# Mutating a minibinder against an ester cyclase

A histidine sits on a helix of the target, an ester cyclase from Burkholderiaceae, right beside a glutamate and one turn from an arginine.

Target sequence: MTASNEVEHAAARDTITRFYRAIEHADISLLRTAVTSDWQYLPGASGQPVGVEQMAPMLADLLHALPDMKITLLDALIHDTMVGVRAKVTGTQSGPLMGIPATSKPVDFAIHSFHELRDDCIAKTWHLEDWLGLFRQIGELPPGLANRPS

Starting minibinder, 89 residues: MSEAERIAEKVERAIREGDGRALLRAVKSLEYYMYMRGIDPPGLDELIRARASYVDAVRDGAPEEEIERARRRLERLALEILEAVRAAQ

Co-folded model of the target and the binder:
Amino acid sequence: MTASNEVEHAAARDTITRFYRAIEHADISLLRTAVTSDWQYLPGASGQPVGVEQMAPMLADLLHALPDMKITLLDALIHDTMVGVRAKVTGTQSGPLMGIPATSKPVDFAIHSFHELRDDCIAKTWHLEDWLGLFRQIGELPPGLANRPS
Amino acid sequence: MSEAERIAEKVERAIREGDGRALLRAVKSLEYYMYMRGIDPPGLDELIRARASYVDAVRDGAPEEEIERARRRLERLALEILEAVRAAQ
């Protein structure tokens, strides 16, 4: 391992840390420091990429539903310009979430992302959440899924 | 009553009642309202940082006096933002 790789990895980890702190607090100004001006969040709900402008109201809605949301970074795997991040979200569902009224139940679900970096900023994010786990925790699975054996 | 007035009432009530969780919810609603309407008053970034600092203090179990100081700073900034929003209408 060379000193250059350690410096590059430190810069990447700093960018990733700022990104997830921005998401955690819906801090759009901080988000803009971590992503490129043409940043794409993939896939969008409609299959179209979203940028900072579209992400802002989505984050506001998320923090309304989970006002005590915390994102804990568990792993960051860095290779060249790609970063794979394993993280989890914890909080209490005390507001509406994806059309589900507040349940006051705790949540603890995985989020996995891959980020492509450009000039030490994130240019693309491929993101998945464990929505099935979340819906199970708040008791809102579709009937067919709620009865599945584990 | 307008959406802005409803949000202002929530902020002011949370401050009056000393309800930190209600304050956080009301401030987040205020931030969302301003973002969706393209309202970017001076001090918005400071409000967001104050909110994040208050959340951190509570989560980290900071001394009560530090939590109180963070809450009062957040309250002051929220009221200043509300005055700016009202003046612009």

Every structure and binding effect here is computed, not measured. All mutations are in the binder, and each variant is built on and compared with the running best, initially the starting design.

## Y32R

Q: What does Y32R, in helix 2, do?

A: It is predicted to diminish binding. Neither the start nor this variant docks convincingly, so contacts cannot explain why.

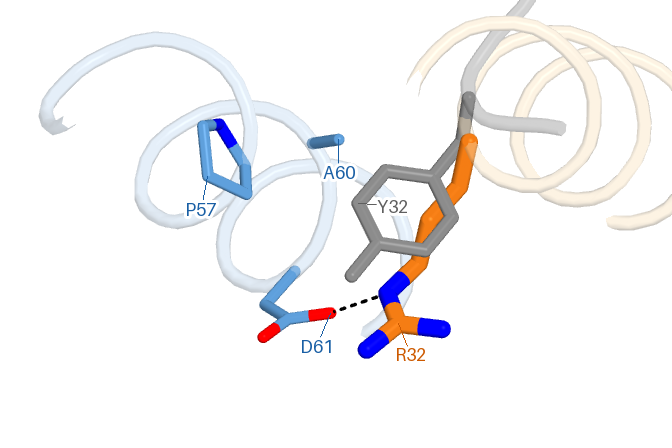
Y32R near target P57, A60 and D61, with the old side chain gray, the new one orange and target residues blue. Dashes in these pictures mark polar contacts in a single prediction; the discussion ignores those that don't recur across predictions.

## R51F

Q: How does R51F, in helix 3, fare?

A: The calculation disfavors it. An aromatic ring replaces a positive charge, but the binder's placement stays uncertain.

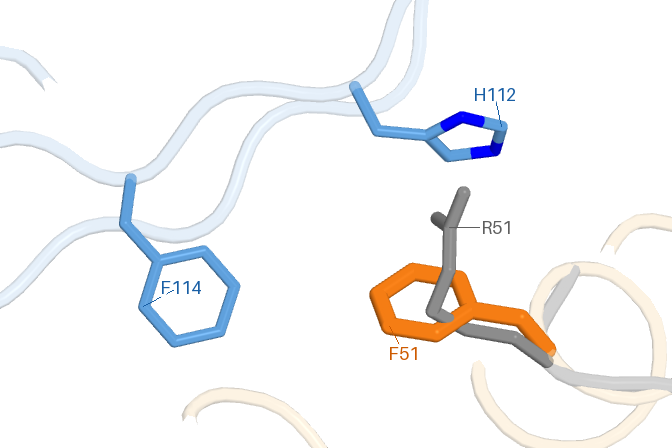
R51F near target H112 and F114, with the old binder laid onto the new pose.

## R25V

Q: What follows from R25V, in helix 2?

A: Predicted binding is essentially unchanged. The small hydrophobic side chain brings no reliable docking, and the start remains the running best.

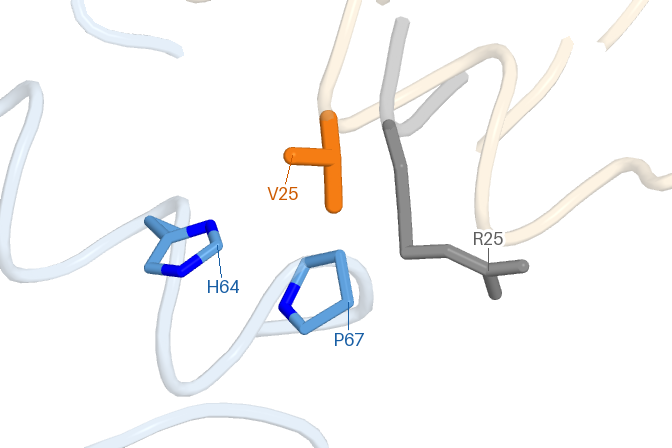
R25V near target H64 and P67.

## Y32H and V55W

Q: What happens when Y32H joins V55W, in helix 3?

A: The pair is predicted to be deleterious. One side chain shrinks and the other grows, and with no trustworthy pose neither can be singled out.

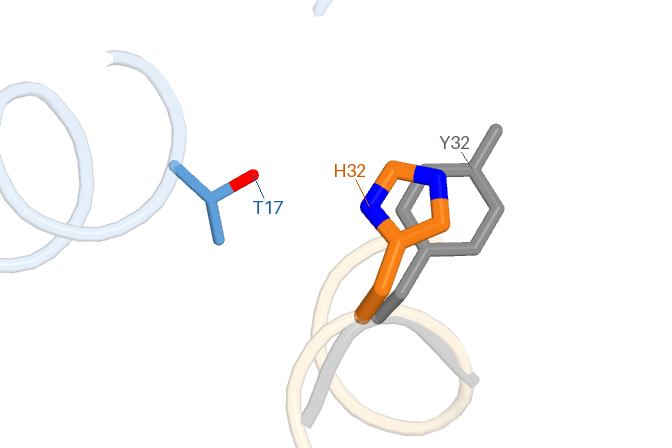
Y32H near target T17, with the old binder laid onto the new pose.

## D56Q

Q: What is the effect of D56Q, in helix 3?

A: Predicted binding is reduced. A negative charge is removed, but the binder remains unsettled and offers no contacts to interpret.

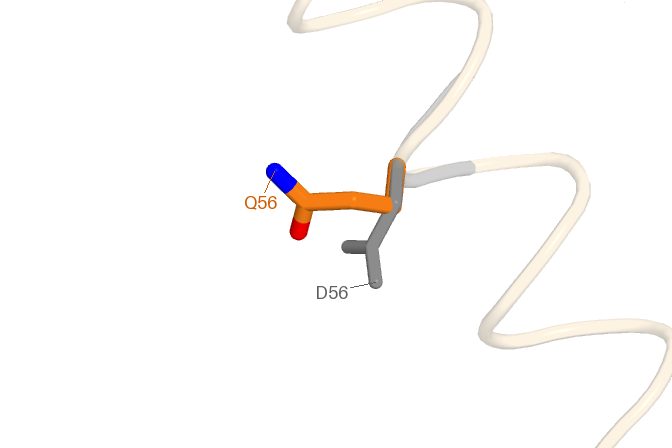
D56Q, with the old binder laid onto the new pose and no target residue close enough to draw.

## D40V and D60E

Q: How do D40V, in a loop, and D60E, in helix 3, fare together?

A: They are predicted to boost binding and become the running best. The binder now takes a defined position, yet neither new residue touches the target consistently. The effect may be indirect and cannot be assigned to either mutation.

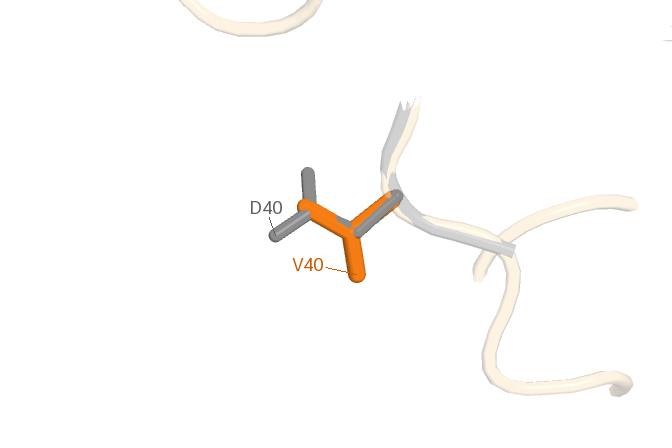
D40V, with the old binder laid onto the new pose and no target residue close enough to draw.

## I48H

Q: What does I48H, in helix 3, do?

A: It is predicted to diminish binding sharply. Binder I48 rests against target D27, and with histidine the docking becomes unreliable. This spot probably suits a branched aliphatic side chain better than a polar ring.

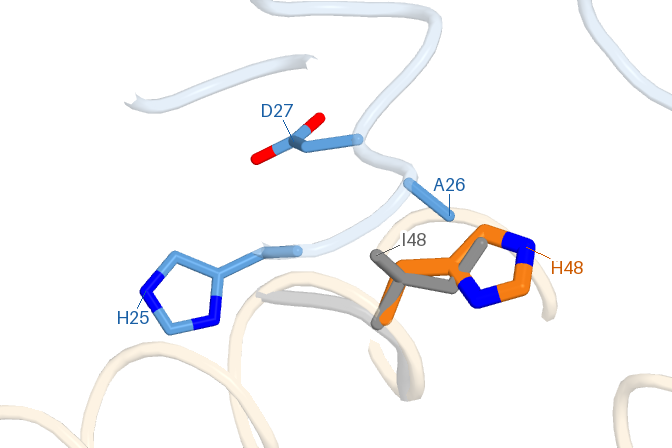
I48H near target H25, A26 and D27, with the variant laid onto the earlier pose.

## Y32W, M36A and A52L

Q: What comes of combining Y32W, M36A and A52L?

A: The calculation strongly disfavors them. In the running best, binder Y32 lies against target A60, D61 and H64 and hydrogen-bonds to D61. Binder M36 grazes target D61, while binder A52 meets target H25. The variant has no dependable pose. Crowding at 32 or 52 is plausible, but the mutations cannot be separated.

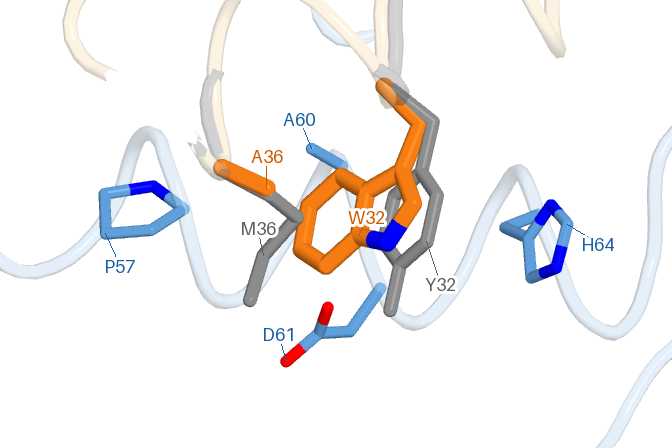
Y32W and M36A near target P57, A60, D61 and H64, with the variant laid onto the earlier pose.

## A52E and D56E

Q: How does helix 3 respond to A52E with D56E?

A: Predicted binding is greatly reduced. Binder A52 and D56 both meet target H25, the aspartate through a hydrogen bond. Binder D56 also forms a salt bridge with target R21, close to the like charge of target E24. The defined pose is lost, perhaps because longer acids fit poorly near target E24 and D27.

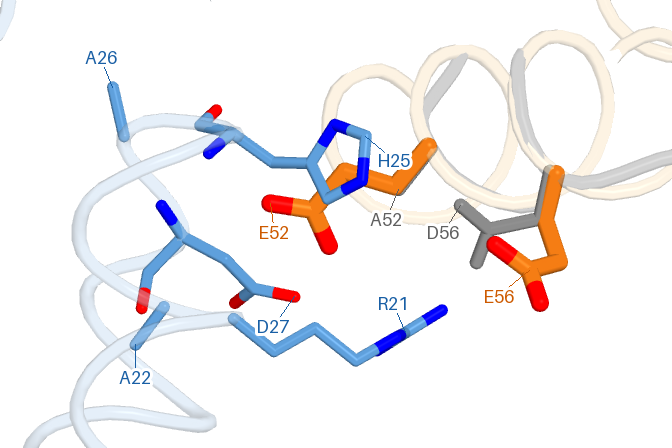
D56E and A52E near target R21, H25 and D27, with the variant laid onto the earlier pose.

## Y32Q

Q: What does Y32Q do?

A: It is predicted to be strongly deleterious. The tyrosine's contacts with target A60, D61 and H64 give way to uncertain docking. Glutamine can donate hydrogen bonds, so that ability alone seems insufficient here.

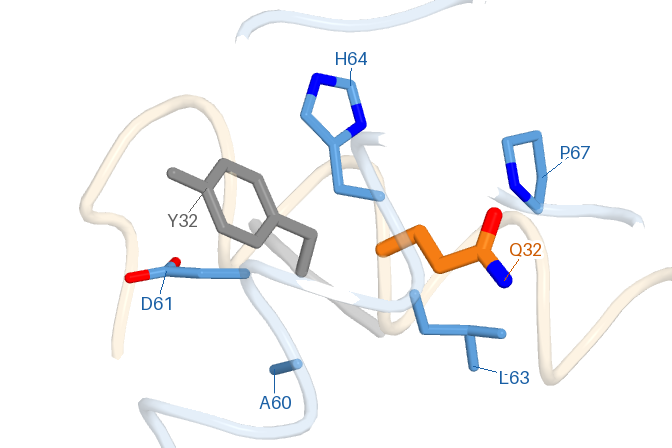
Y32Q near target A60, D61 and H64.

## Y32H

Q: What about Y32H alone?

A: Predicted binding is improved, making this the running best. Binder H32 keeps the packing against target A60 and H64 and the hydrogen bond to D61, though it no longer presses on D61. Binder M36 gains contact with target P57. The smaller ring may let helix 2 seat better. Its earlier appearance, with V55W in an undocked binder, was a different test.

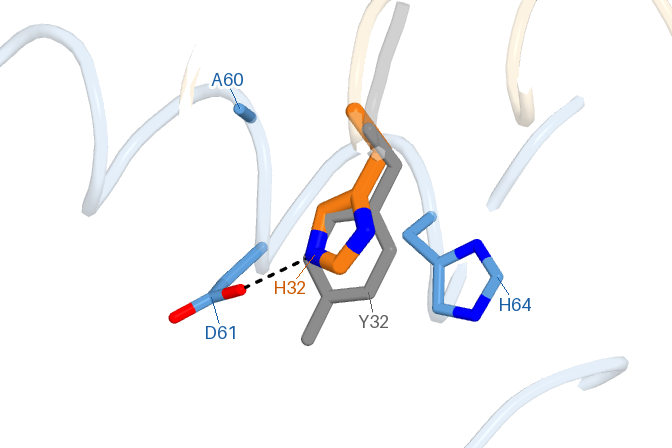
Y32H near target A60, D61 and H64.

## Y35H

Q: How does Y35H, one turn along helix 2, fare?

A: The calculation disfavors it. Binder Y35 covers target I28 and A60, whereas the histidine variant cannot be placed reliably. This version of the binder may depend on the larger ring's hydrophobic contact.

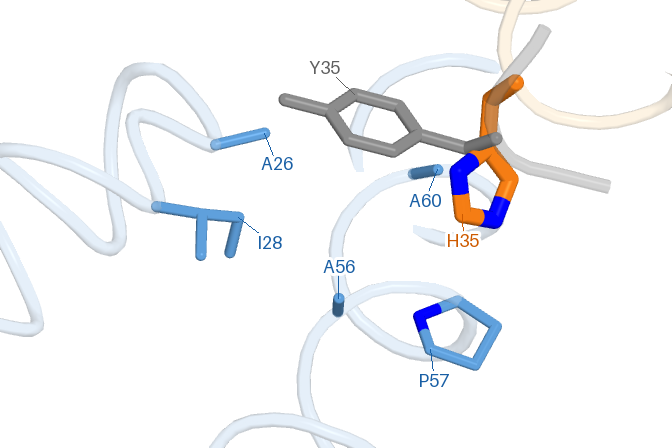
Y35H near target I28, A56, P57 and A60.

## K28I

Q: What is the effect of K28I, in helix 2?

A: It is predicted to boost binding greatly and becomes the running best. Binder K28 lies against target L63 and P67 and hydrogen-bonds to the P67 backbone. Isoleucine gives up that bond but keeps both packing partners. A nonpolar side chain probably suits this leucine and proline surface better, avoiding the cost of partly burying a charge.

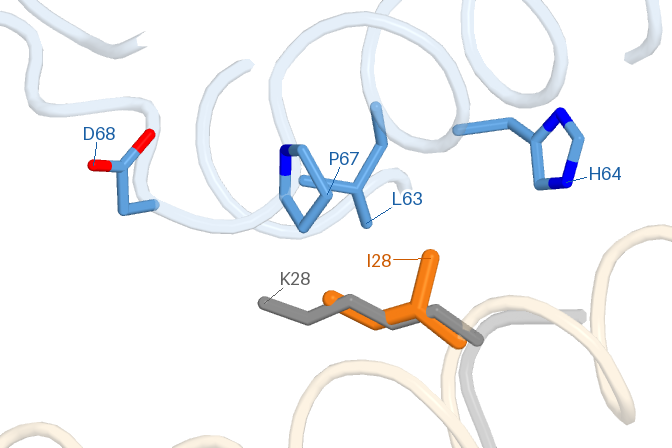
K28I near target L63, H64, P67 and D68.

## A52Y and R59H

Q: What happens with A52Y and R59H, both in helix 3?

A: Predicted binding is severely reduced. Binder Y52 retains alanine's contact with target H25 and adds a hydrogen bond to target D27. Binder R59 forms a salt bridge with target E24, hydrogen-bonds to the backbone of target D68 and M69, and leans on target K70, while the shorter histidine holds none of these. Losing that network is the likely cause, though the tyrosine may contribute.

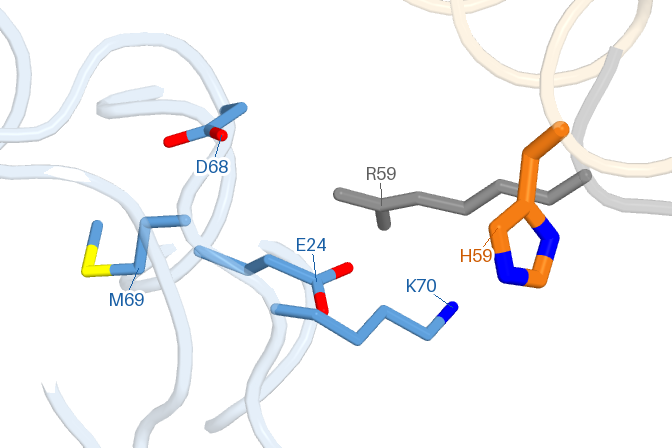
R59H near target E24, D68, M69 and K70.

## Y35H, M36K and L82V

Q: How do Y35H, M36K and L82V fare together?

A: The trio is predicted to be beneficial and becomes the running best. Binder Y35 touches target I28, A56 and A60, and histidine trades I28 for P57. Binder position 36 gives up its own contact with target P57, and position 82, in helix 4, has no lasting target contact before or after. Y35H alone was disfavored before K28I arrived, so context seems to matter, and no single mutation earns the credit.

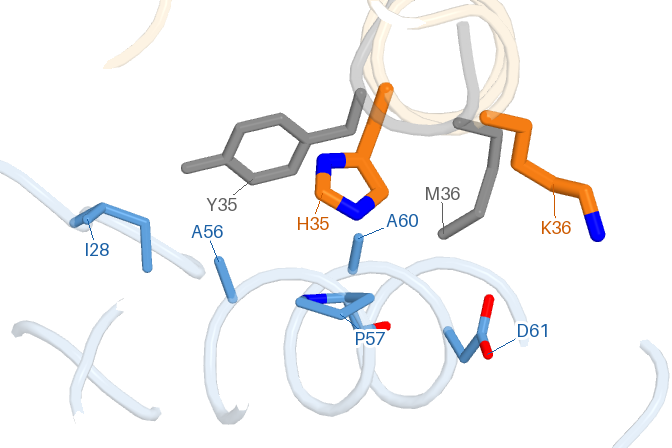
Y35H and M36K near target I28, A56, P57, A60 and D61.

## H32T

Q: What does H32T do?

A: It is predicted to diminish binding. Threonine still meets target A60 and H64, but its hydrogen bond goes to H64 instead of D61, perhaps because it is too short. Binder I28 and V55 gain contacts with target H64 and D68, respectively. However, binder H35 loses target A60, and binder D45 nears the like charge of target D27.

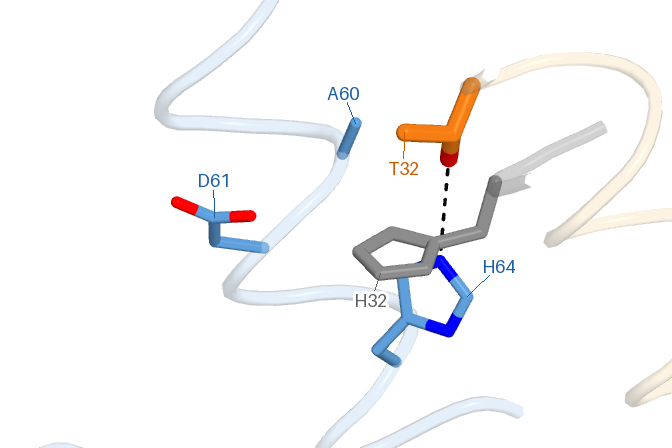
H32T near target A60, D61 and H64.

## H32L

Q: How does H32L fare?

A: The calculation heavily disfavors it. Leucine lies against target P57 and A60, losing histidine's contact with H64 and hydrogen bond to D61. Binder H35 also loses target A60. Binder L24, R25 and I28 gain contacts with target P67, S94 and H64, respectively, but these apparently cannot compensate for a nonpolar side chain that cannot bond to the aspartate.

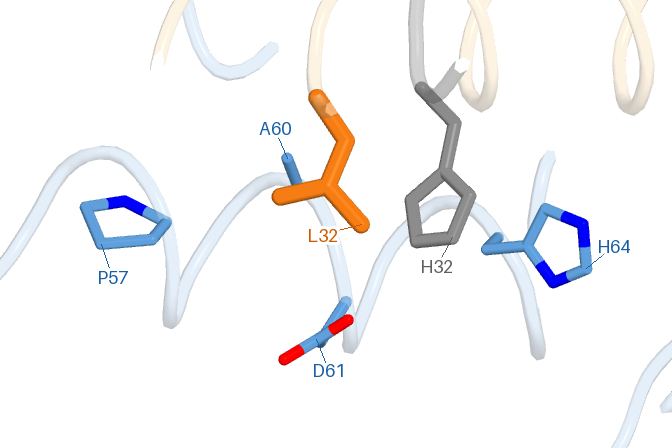
H32L near target P57, A60, D61 and H64.

## The overall best

The best design carries K28I, Y32H, Y35H, M36K, D40V, D60E and L82V. Its predicted binding is greatly improved over the start, and its interface is modelled with confidence.

Final sequence: MSEAERIAEKVERAIREGDGRALLRAVISLEHYMHKRGIVPPGLDELIRARASYVDAVREGAPEEEIERARRRLERLALEIVEAVRAAQ

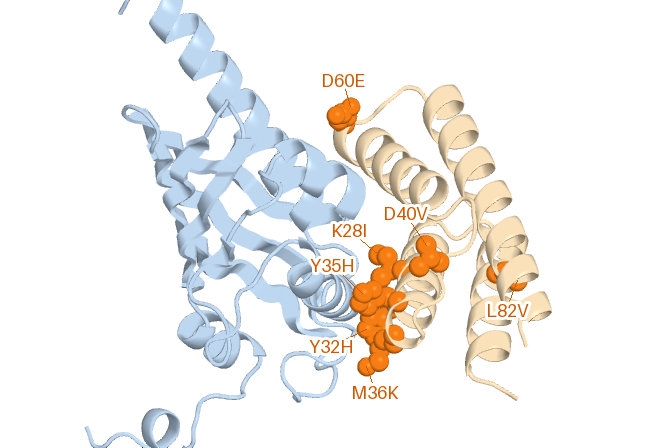
The final complex, with the target pale blue, the binder pale orange and side chains that differ from the start as orange spheres.

## What this target wants

On binder helix 2, the predictions favor hydrophobic I28 against target L63 and P67, with binder R25 also touching P67. Position 32 appears to need a modest ring that lies against target A60 and H64 while hydrogen-bonding to D61. Histidine does best and tyrosine serves, whereas glutamine, threonine and leucine are disfavored. Binder H35 covers target A56, P57 and A60, but is favored only in combination.

On helix 3, the predictions favor keeping the complementary charges: binder D56 opposite target R21, and binder R59 reaching target E24 and the backbone of D68 and M69. Aliphatic binder I48 rests on target D27, and binder D45 hydrogen-bonds to target S29. Target H25 is enclosed by binder A52 and V55, with binder R51 bonding to its backbone.

The calculations argue against histidine at binder position 48. They also discourage enlarging binder A52 or shortening binder R59, although those changes appear only alongside other mutations.